The surface covered by this nanobody was made of two helices and an adjoining loop on a MarR family DNA-binding transcriptional regulator from Ferrimonas. One helix lay near the start of the target's chain and the other near its end, and both mixed charged side chains with a few hydrophobic ones.

The target sequence: MAQAQLSKLMDAVEIFRDVYSEIPPQTCLMFMQVCQEEGCSIKDLQERFEMSQASASRNARLLSDRVHSGRQGLGLVELRIDEQDYRIKRAYLTEKGREIRDRLTNIV

The starting nanobody: EVQLVESGGGVVQPGGSLRLSCAASGFTFSIYAMSWVRQAPGKGPEWVSRIYGADGNAYYADSVKGRFTISRDNSKNTLYLQMNSLRPEDTALYYCARWSLGRKQYDSSSQGTLVTVSS

Folding the sequences together gives this model.
């Protein structure tokens, strides 16, 4: 019972590691929150997970298709500028992101 | 349909090199960790190497460390194994697979590619 539950948690961690073997825990948390509420802002994520602004920005960019200097991100979320306030960025799942969400939810 | 098609095997002398390829289709290649596995005649399968999706971190069986290099090109959905300093004991059928916690992912029609190292 407890061993079966831990096995499920290990499988979920391994799903993230399949994508990026040294994925930061905060990146996983941010991704899973976007899975529960698409369209949440980067500021909402920063506040919920008690991150610095720099950390939230860095983790959000890792989840997206592009990081600084043209390096490719994980492509799991898409960052869209809010229509009414261009200073706000909101996160939505990509097709790859939905595939990871589905794998995670099939475990738990 | 998930398909993994291996190529690049052949006959080579000890000390030689070969580069294997695995063409993937039917799934989102870039979000899966991939492995090479080999099976020598009369033996069970032996894990050779594993590479993760985005960061390119790679891991090797002790028997091949320093001689083999796994790599991937996510834009071409292709996995590679560069095999250098080949030895007779590397003779095996080589195939690629998706692996998670000891569970083999589906490998439709995978036949592998044969590597024979002999003088």
């Amino acid at each position: 019972m407890a061993q079966a539950q831990l096995s499920k948690l290990m499988d979920a961690v391994e799903i993230f590691r399949d994508v990026y073997s040294e994925i930061p825990p905060q990146t996983c948390l941010m991704f899973m929150q976007v899975c529960q509420e698409e369209g949440c802002s980067i500021k909402d994520l920063q506040e919920r997970f008690e991150m610095s602004q720099a950390s939230a920005s860095r983790n959000a960019r890792l989840l997206s298709d592009r990081v600084h200097s043209g390096r490719q991100g994980l492509g799991l979320v898409e960052l869209r500028i809010d229509e009414q306030d261009y200073r706000i960025k909101r996160a939505y799942l990509t097709e790859k992101g939905r595939e990871i969400r589905d794998r995670l939810t099939n475990i738990v | 349909e998930v398909q993994l098609v291996e190529s690049g095997g052949g006959v080579v002398q000890p000390g030689g090199s070969l580069r294997l390829s695995c063409a993937a289709s039917g799934f989102t290649f870039s979000i899966y960790a991939m492995s090479w596995v080999r099976q020598a005649p009369g033996k069970g399968p032996e894990w050779v190497s594993r590479i993760y999706g985005a960061d390119g971190n790679a891991y090797y069986a002790d028997s091949v460390k320093g001689r083999f290099t796994i790599s991937r090109d996510n834009s071409k959905n292709t996995l590679y194994l560069q095999m250098n300093s080949l030895r007779p004991e590397d003779t095996a059928l080589y195939y690629c697979a998706r692996w998670s916690l000891g569970r083999k992912q589906y490998d439709s029609s995978s036949q592998g590619t044969l590597v024979t190292v002999s003088s």

Residues are numbered sequentially along each chain, without an antibody numbering scheme. Every structure and binding outcome here was predicted by computer, and none came from an experiment.

At the start, the binder's Thr28, Ser30, Ile31 and Tyr32 lay against the target helix bearing Lys96 to Arg103. Binder residues Tyr52 to Asn57 followed the target from Arg17 to Glu22, where the other helix gave way to the loop. Each mutant was built on the best design so far, the incumbent, and compared with it.

The A33I mutant was predicted to underperform the starting design by a wide margin. The binder's Ala33 had rested against the target's Asp18, and with isoleucine there, no reliable complex emerged. A branched, greasy side chain may have crowded that carboxylate while offering it no polar partner.

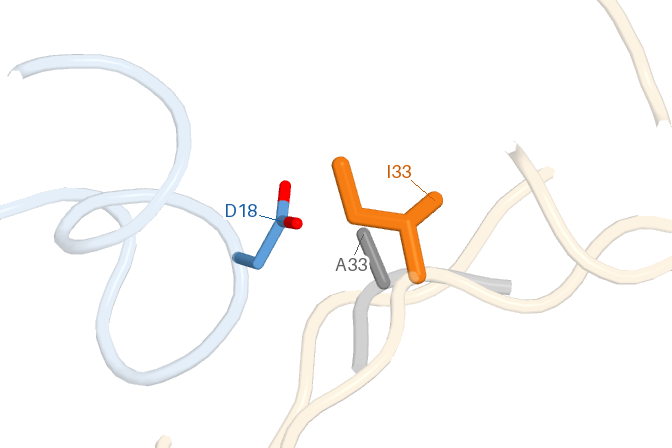
A33I beside the target's Asp18, with the old side chain in gray, the new one in orange and target residues in blue. The close-ups each come from a single predicted structure, whose polar contacts are dashed; only those that persist from model to model count as bonds in the text.

The next mutation modeled was Y52K, and it appeared to impair binding severely. The binder's Tyr52 had lain across the target's Arg17, Asp18 and Ser21, whereas the lysine mutant could not be placed with confidence. A thin, flexible chain was probably a poor substitute for the broad ring.

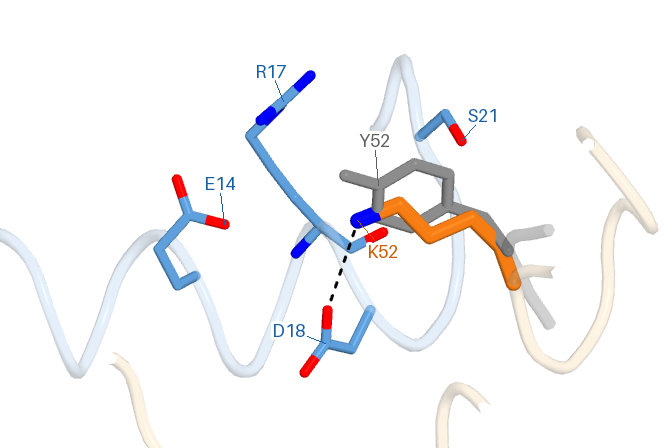
Y52K with the target's Glu14, Arg17, Asp18 and Ser21.

When A33N was applied to the binder, predicted binding went down sharply. Alanine's contact with the target's Asp18 gave way to an uncertain arrangement of the two chains. Polarity alone apparently did not make a larger side chain acceptable here.

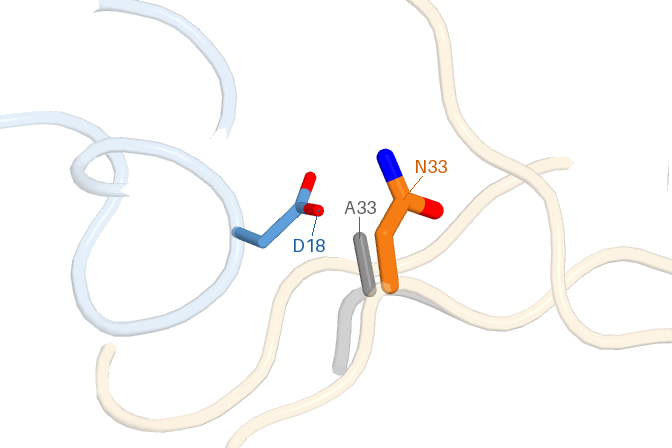
A33N next to the target's Asp18.

Modeled engagement of the target intensified with A33R, which became the incumbent. Where alanine had simply touched the target's Asp18, arginine formed salt bridges with both Asp18 and Glu14 and hydrogen bonded to the Glu14 backbone. Pairing with those acids seemingly outweighed the nearby positive charge of the target's Arg17. Elsewhere, the binder's Ile31 backbone and Asn57 gained hydrogen bonds to the target's Arg103 and Glu22, respectively, and its Leu101 met the target's Ile15.

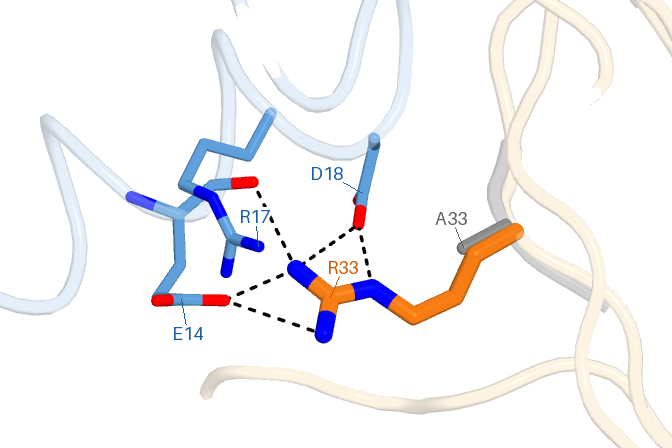
A33R among the target's Glu14, Arg17 and Asp18.

The G53R mutant was computed to be a far weaker binder than the incumbent. The binder's Gly53 had joined the target's Asp18 through a hydrogen bond between backbones, and arginine left no trustworthy pose. Such a close approach probably leaves little room for a side chain.

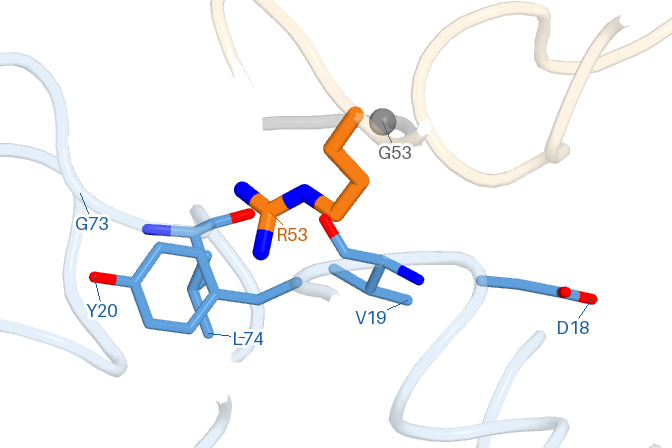
G53R laid onto the earlier design's pose, with the target's Asp18, Val19, Tyr20, Gly73 and Leu74.

Predicted binding of the N57A mutant roughly paralleled that of the incumbent, which stayed in place. The binder's Asn57 had hydrogen bonded to the target's Ser21 and Glu22, while alanine only grazed Ser21. The binder's Asp55 also lost its bond to the Glu22 backbone. These bonds apparently added little, perhaps because water could replace them.

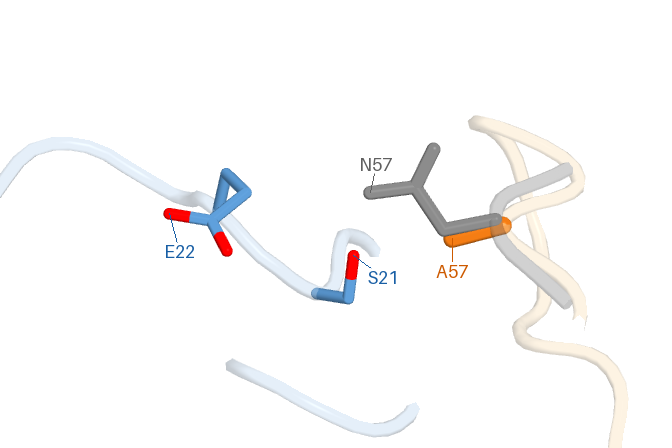
N57A near the target's Ser21 and Glu22.

Modeling Y32S appeared to leave binding essentially unaffected, and it was not kept. The binder's Tyr32 had leaned on the target's Arg103, whereas serine merely brushed Asp18. The binder's Ile31 lost contact with the target's Lys96 and Arg103, and its Arg33 lost the bond to the Glu14 backbone, while its Leu101 reached the target's Asp11. The contacts did not explain why those losses cost so little.

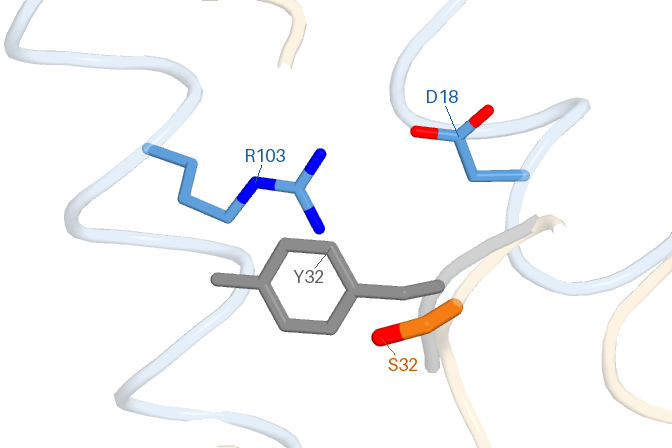
Y32S with the target's Asp18 and Arg103.

With A54M, expected binding went up, and the mutation was carried forward alongside A33R. The binder's Met54 kept alanine's backbone hydrogen bond to the target's Val19 and added packing against Val19 and Leu74. Its long, pliable side chain likely helped by covering hydrophobic surface beyond alanine's reach.

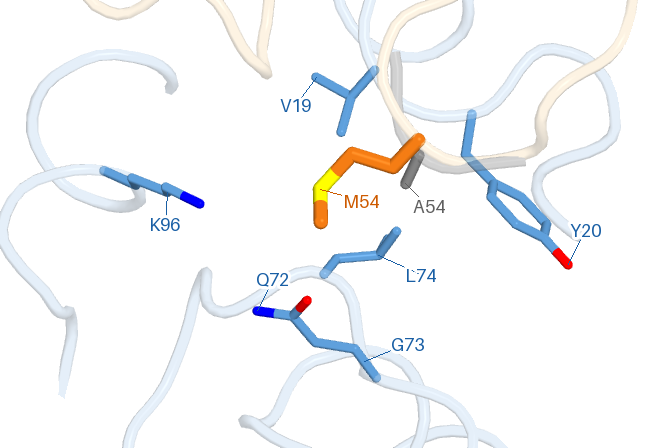
A54M amid the target's Val19, Tyr20, Gln72, Gly73, Leu74 and Lys96.

Predicted engagement of the target waned with R33K. Lysine kept the salt bridge to the target's Asp18 but lost arginine's hold on Glu14. Other contacts shifted too: the binder's Ile31 and Tyr32 let go of the target's Arg103, while the binder's own Arg103 paired with the target's Asp11. A single amino group apparently could not span both Glu14 and Asp18 as arginine's broad guanidinium had.

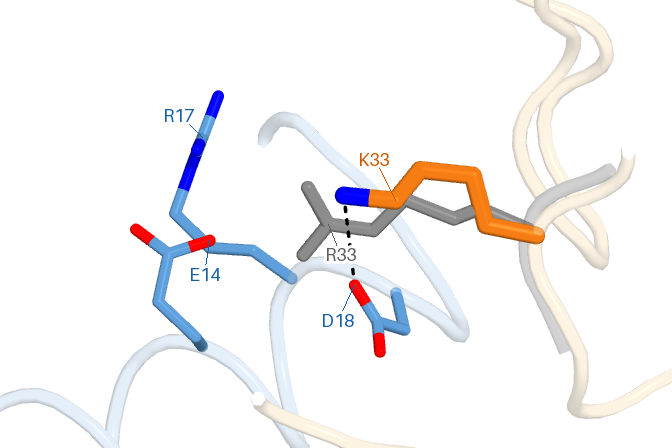
R33K facing the target's Glu14, Arg17 and Asp18.

The Y52Q mutant was a much weaker binder than the incumbent in the prediction. Glutamine still touched the target's Asp18 and hydrogen bonded to the Arg17 backbone, but tyrosine's packing against Arg17 and Ser21 was gone. The binder's Arg33 and Asp55 also lost their bonds to the target backbone at Glu14 and Glu22. Together with Y52K, this suggested that the ring helped seat its neighbors.

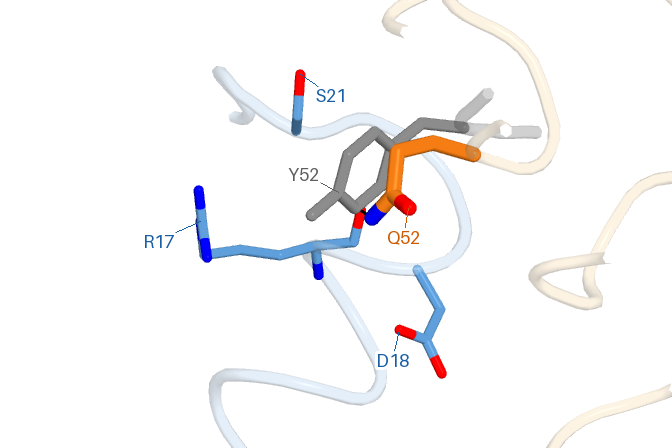
Y52Q beside the target's Arg17, Asp18 and Ser21.

Computed binding of the R33Y mutant fell far short of the incumbent's. Arginine's salt bridges to the target's Glu14 and Asp18 were no longer possible, and no dependable binding arrangement was found. Like isoleucine and asparagine, tyrosine probably took up room without supplying the charge that suited those acids.

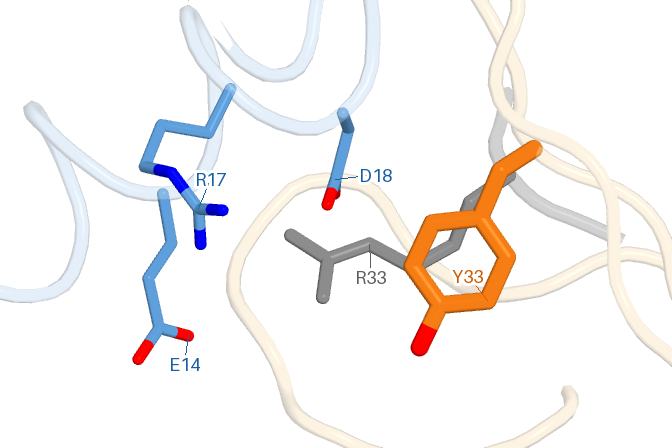
R33Y with the target's Glu14, Arg17 and Asp18.

D55G was modeled next and appeared to impair binding. The binder's Asp55 had nestled against the target's Tyr20 and Ser21, hydrogen bonding to the Ser21 side chain and the backbone of Ser21 and Glu22. Glycine made no lasting contact. The binder's Met54 also stopped packing against the target's Val19, and its Arg33 lost the bond to the Glu14 backbone. Aspartate's carboxylate, a good hydrogen bond acceptor, likely anchored the binder to this loop.

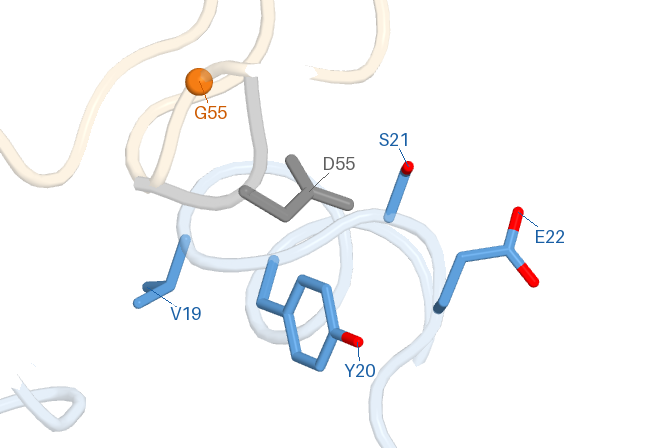
D55G along the target's Val19, Tyr20, Ser21 and Glu22.

When I31N was introduced, predicted binding rose, and it joined A33R and A54M in the incumbent. The binder's Ile31 had sat against the target's Val19, Lys96, Glu99 and Ile100. Asparagine kept most of that packing and the backbone bond to the target's Arg103, and added hydrogen bonds to Glu99 and the Lys96 backbone. The binder's Tyr32 also came to rest on Glu99. An amide of similar size seemed better matched to this partly polar site.

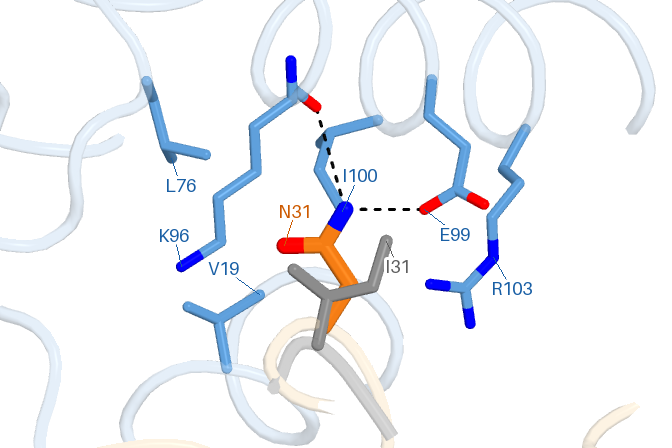
I31N among the target's Val19, Leu76, Lys96, Glu99, Ile100 and Arg103.

Modeled engagement persisted about unchanged when N57A was tried on this newer incumbent, so asparagine stayed. By then the binder's Asn57 bonded only to the target's Ser21, which alanine scarcely reached. A similar result in two backgrounds suggested that this side chain contributed little.

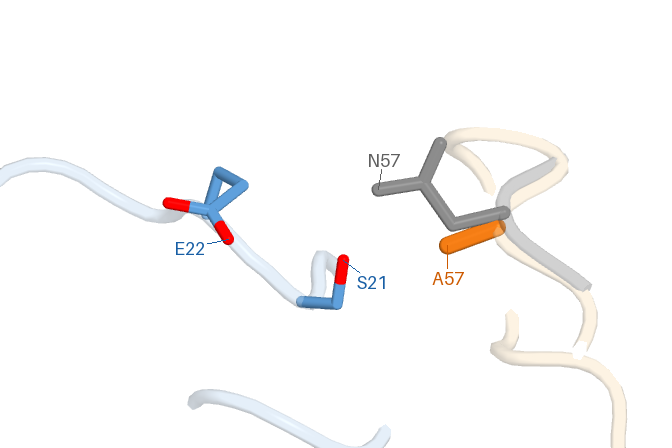
N57A beside the target's Ser21 and Glu22.

The D55L mutant was predicted to be a weaker binder than the incumbent. Leucine pressed against the target's Tyr20 and Leu74, and its backbone bonded to those of Val19 and Ser21, but aspartate's bonds to the Ser21 side chain and Glu22 backbone disappeared. The binder's Thr28 also parted from the target's Lys96 and Glu99, and its Asn31 lost packing against Lys96. Hydrophobic contact apparently could not replace the carboxylate's grip.

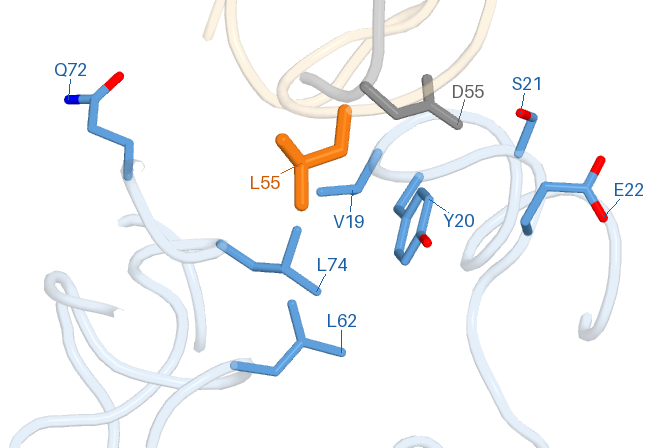
D55L with the target's Val19 to Glu22, Leu62, Gln72 and Leu74.

The R33G mutant greatly underperformed the incumbent in predicted binding. Glycine made a backbone hydrogen bond with the target's Asp18 but gave up the salt bridges to Glu14 and Asp18, and the binder's Tyr32 left the target's Glu99. Since glycine could hardly crowd the site, the missing charge pairing was the likely cause.

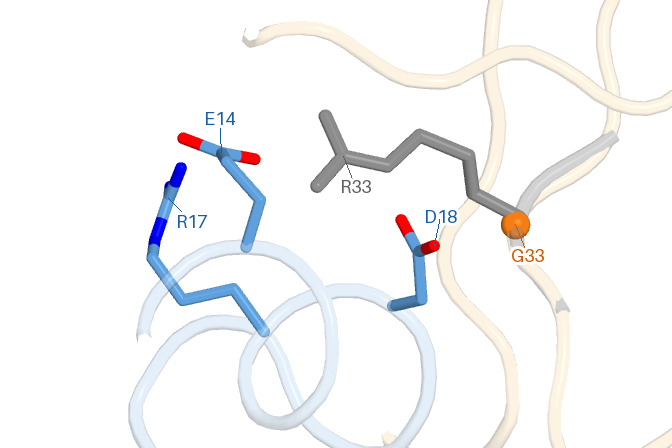
R33G opposite the target's Glu14, Arg17 and Asp18.

The best design overall was I31N+A33R+A54M. It was predicted to bind far better than the starting nanobody, although confidence in its modeled interface was only moderate.

Its sequence: EVQLVESGGGVVQPGGSLRLSCAASGFTFSNYRMSWVRQAPGKGPEWVSRIYGMDGNAYYADSVKGRFTISRDNSKNTLYLQMNSLRPEDTALYYCARWSLGRKQYDSSSQGTLVTVSS

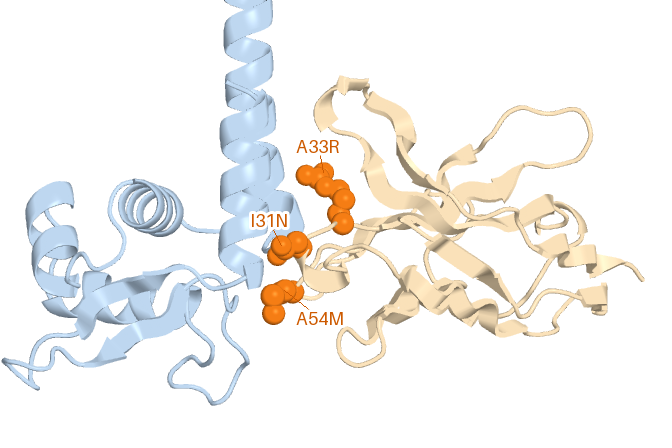
The whole final complex, with the target in pale blue, the binder in pale orange and the I31N+A33R+A54M side chains as orange spheres.

Against this target, the predictions favored arginine at binder position 33, where it could span the target's Glu14 and Asp18. They also favored a small polar amide at position 31, bonding to the target's Lys96 and Glu99, and a flexible hydrophobic side chain at 54, covering its Val19 and Leu74. Three original binder residues appeared worth preserving: Tyr52 for its broad ring, Gly53 for its close backbone approach, and Asp55 for its hydrogen bonds to the target's Ser21 and Glu22. Binder positions 32 and 57 tolerated the smaller residues tried.

The predictions argued against uncharged residues at binder position 33, and even lysine there fell short of arginine. They likewise disfavored trading the ring at 52 for a flexible polar chain, putting a bulky residue at 53, or giving up the carboxylate at 55.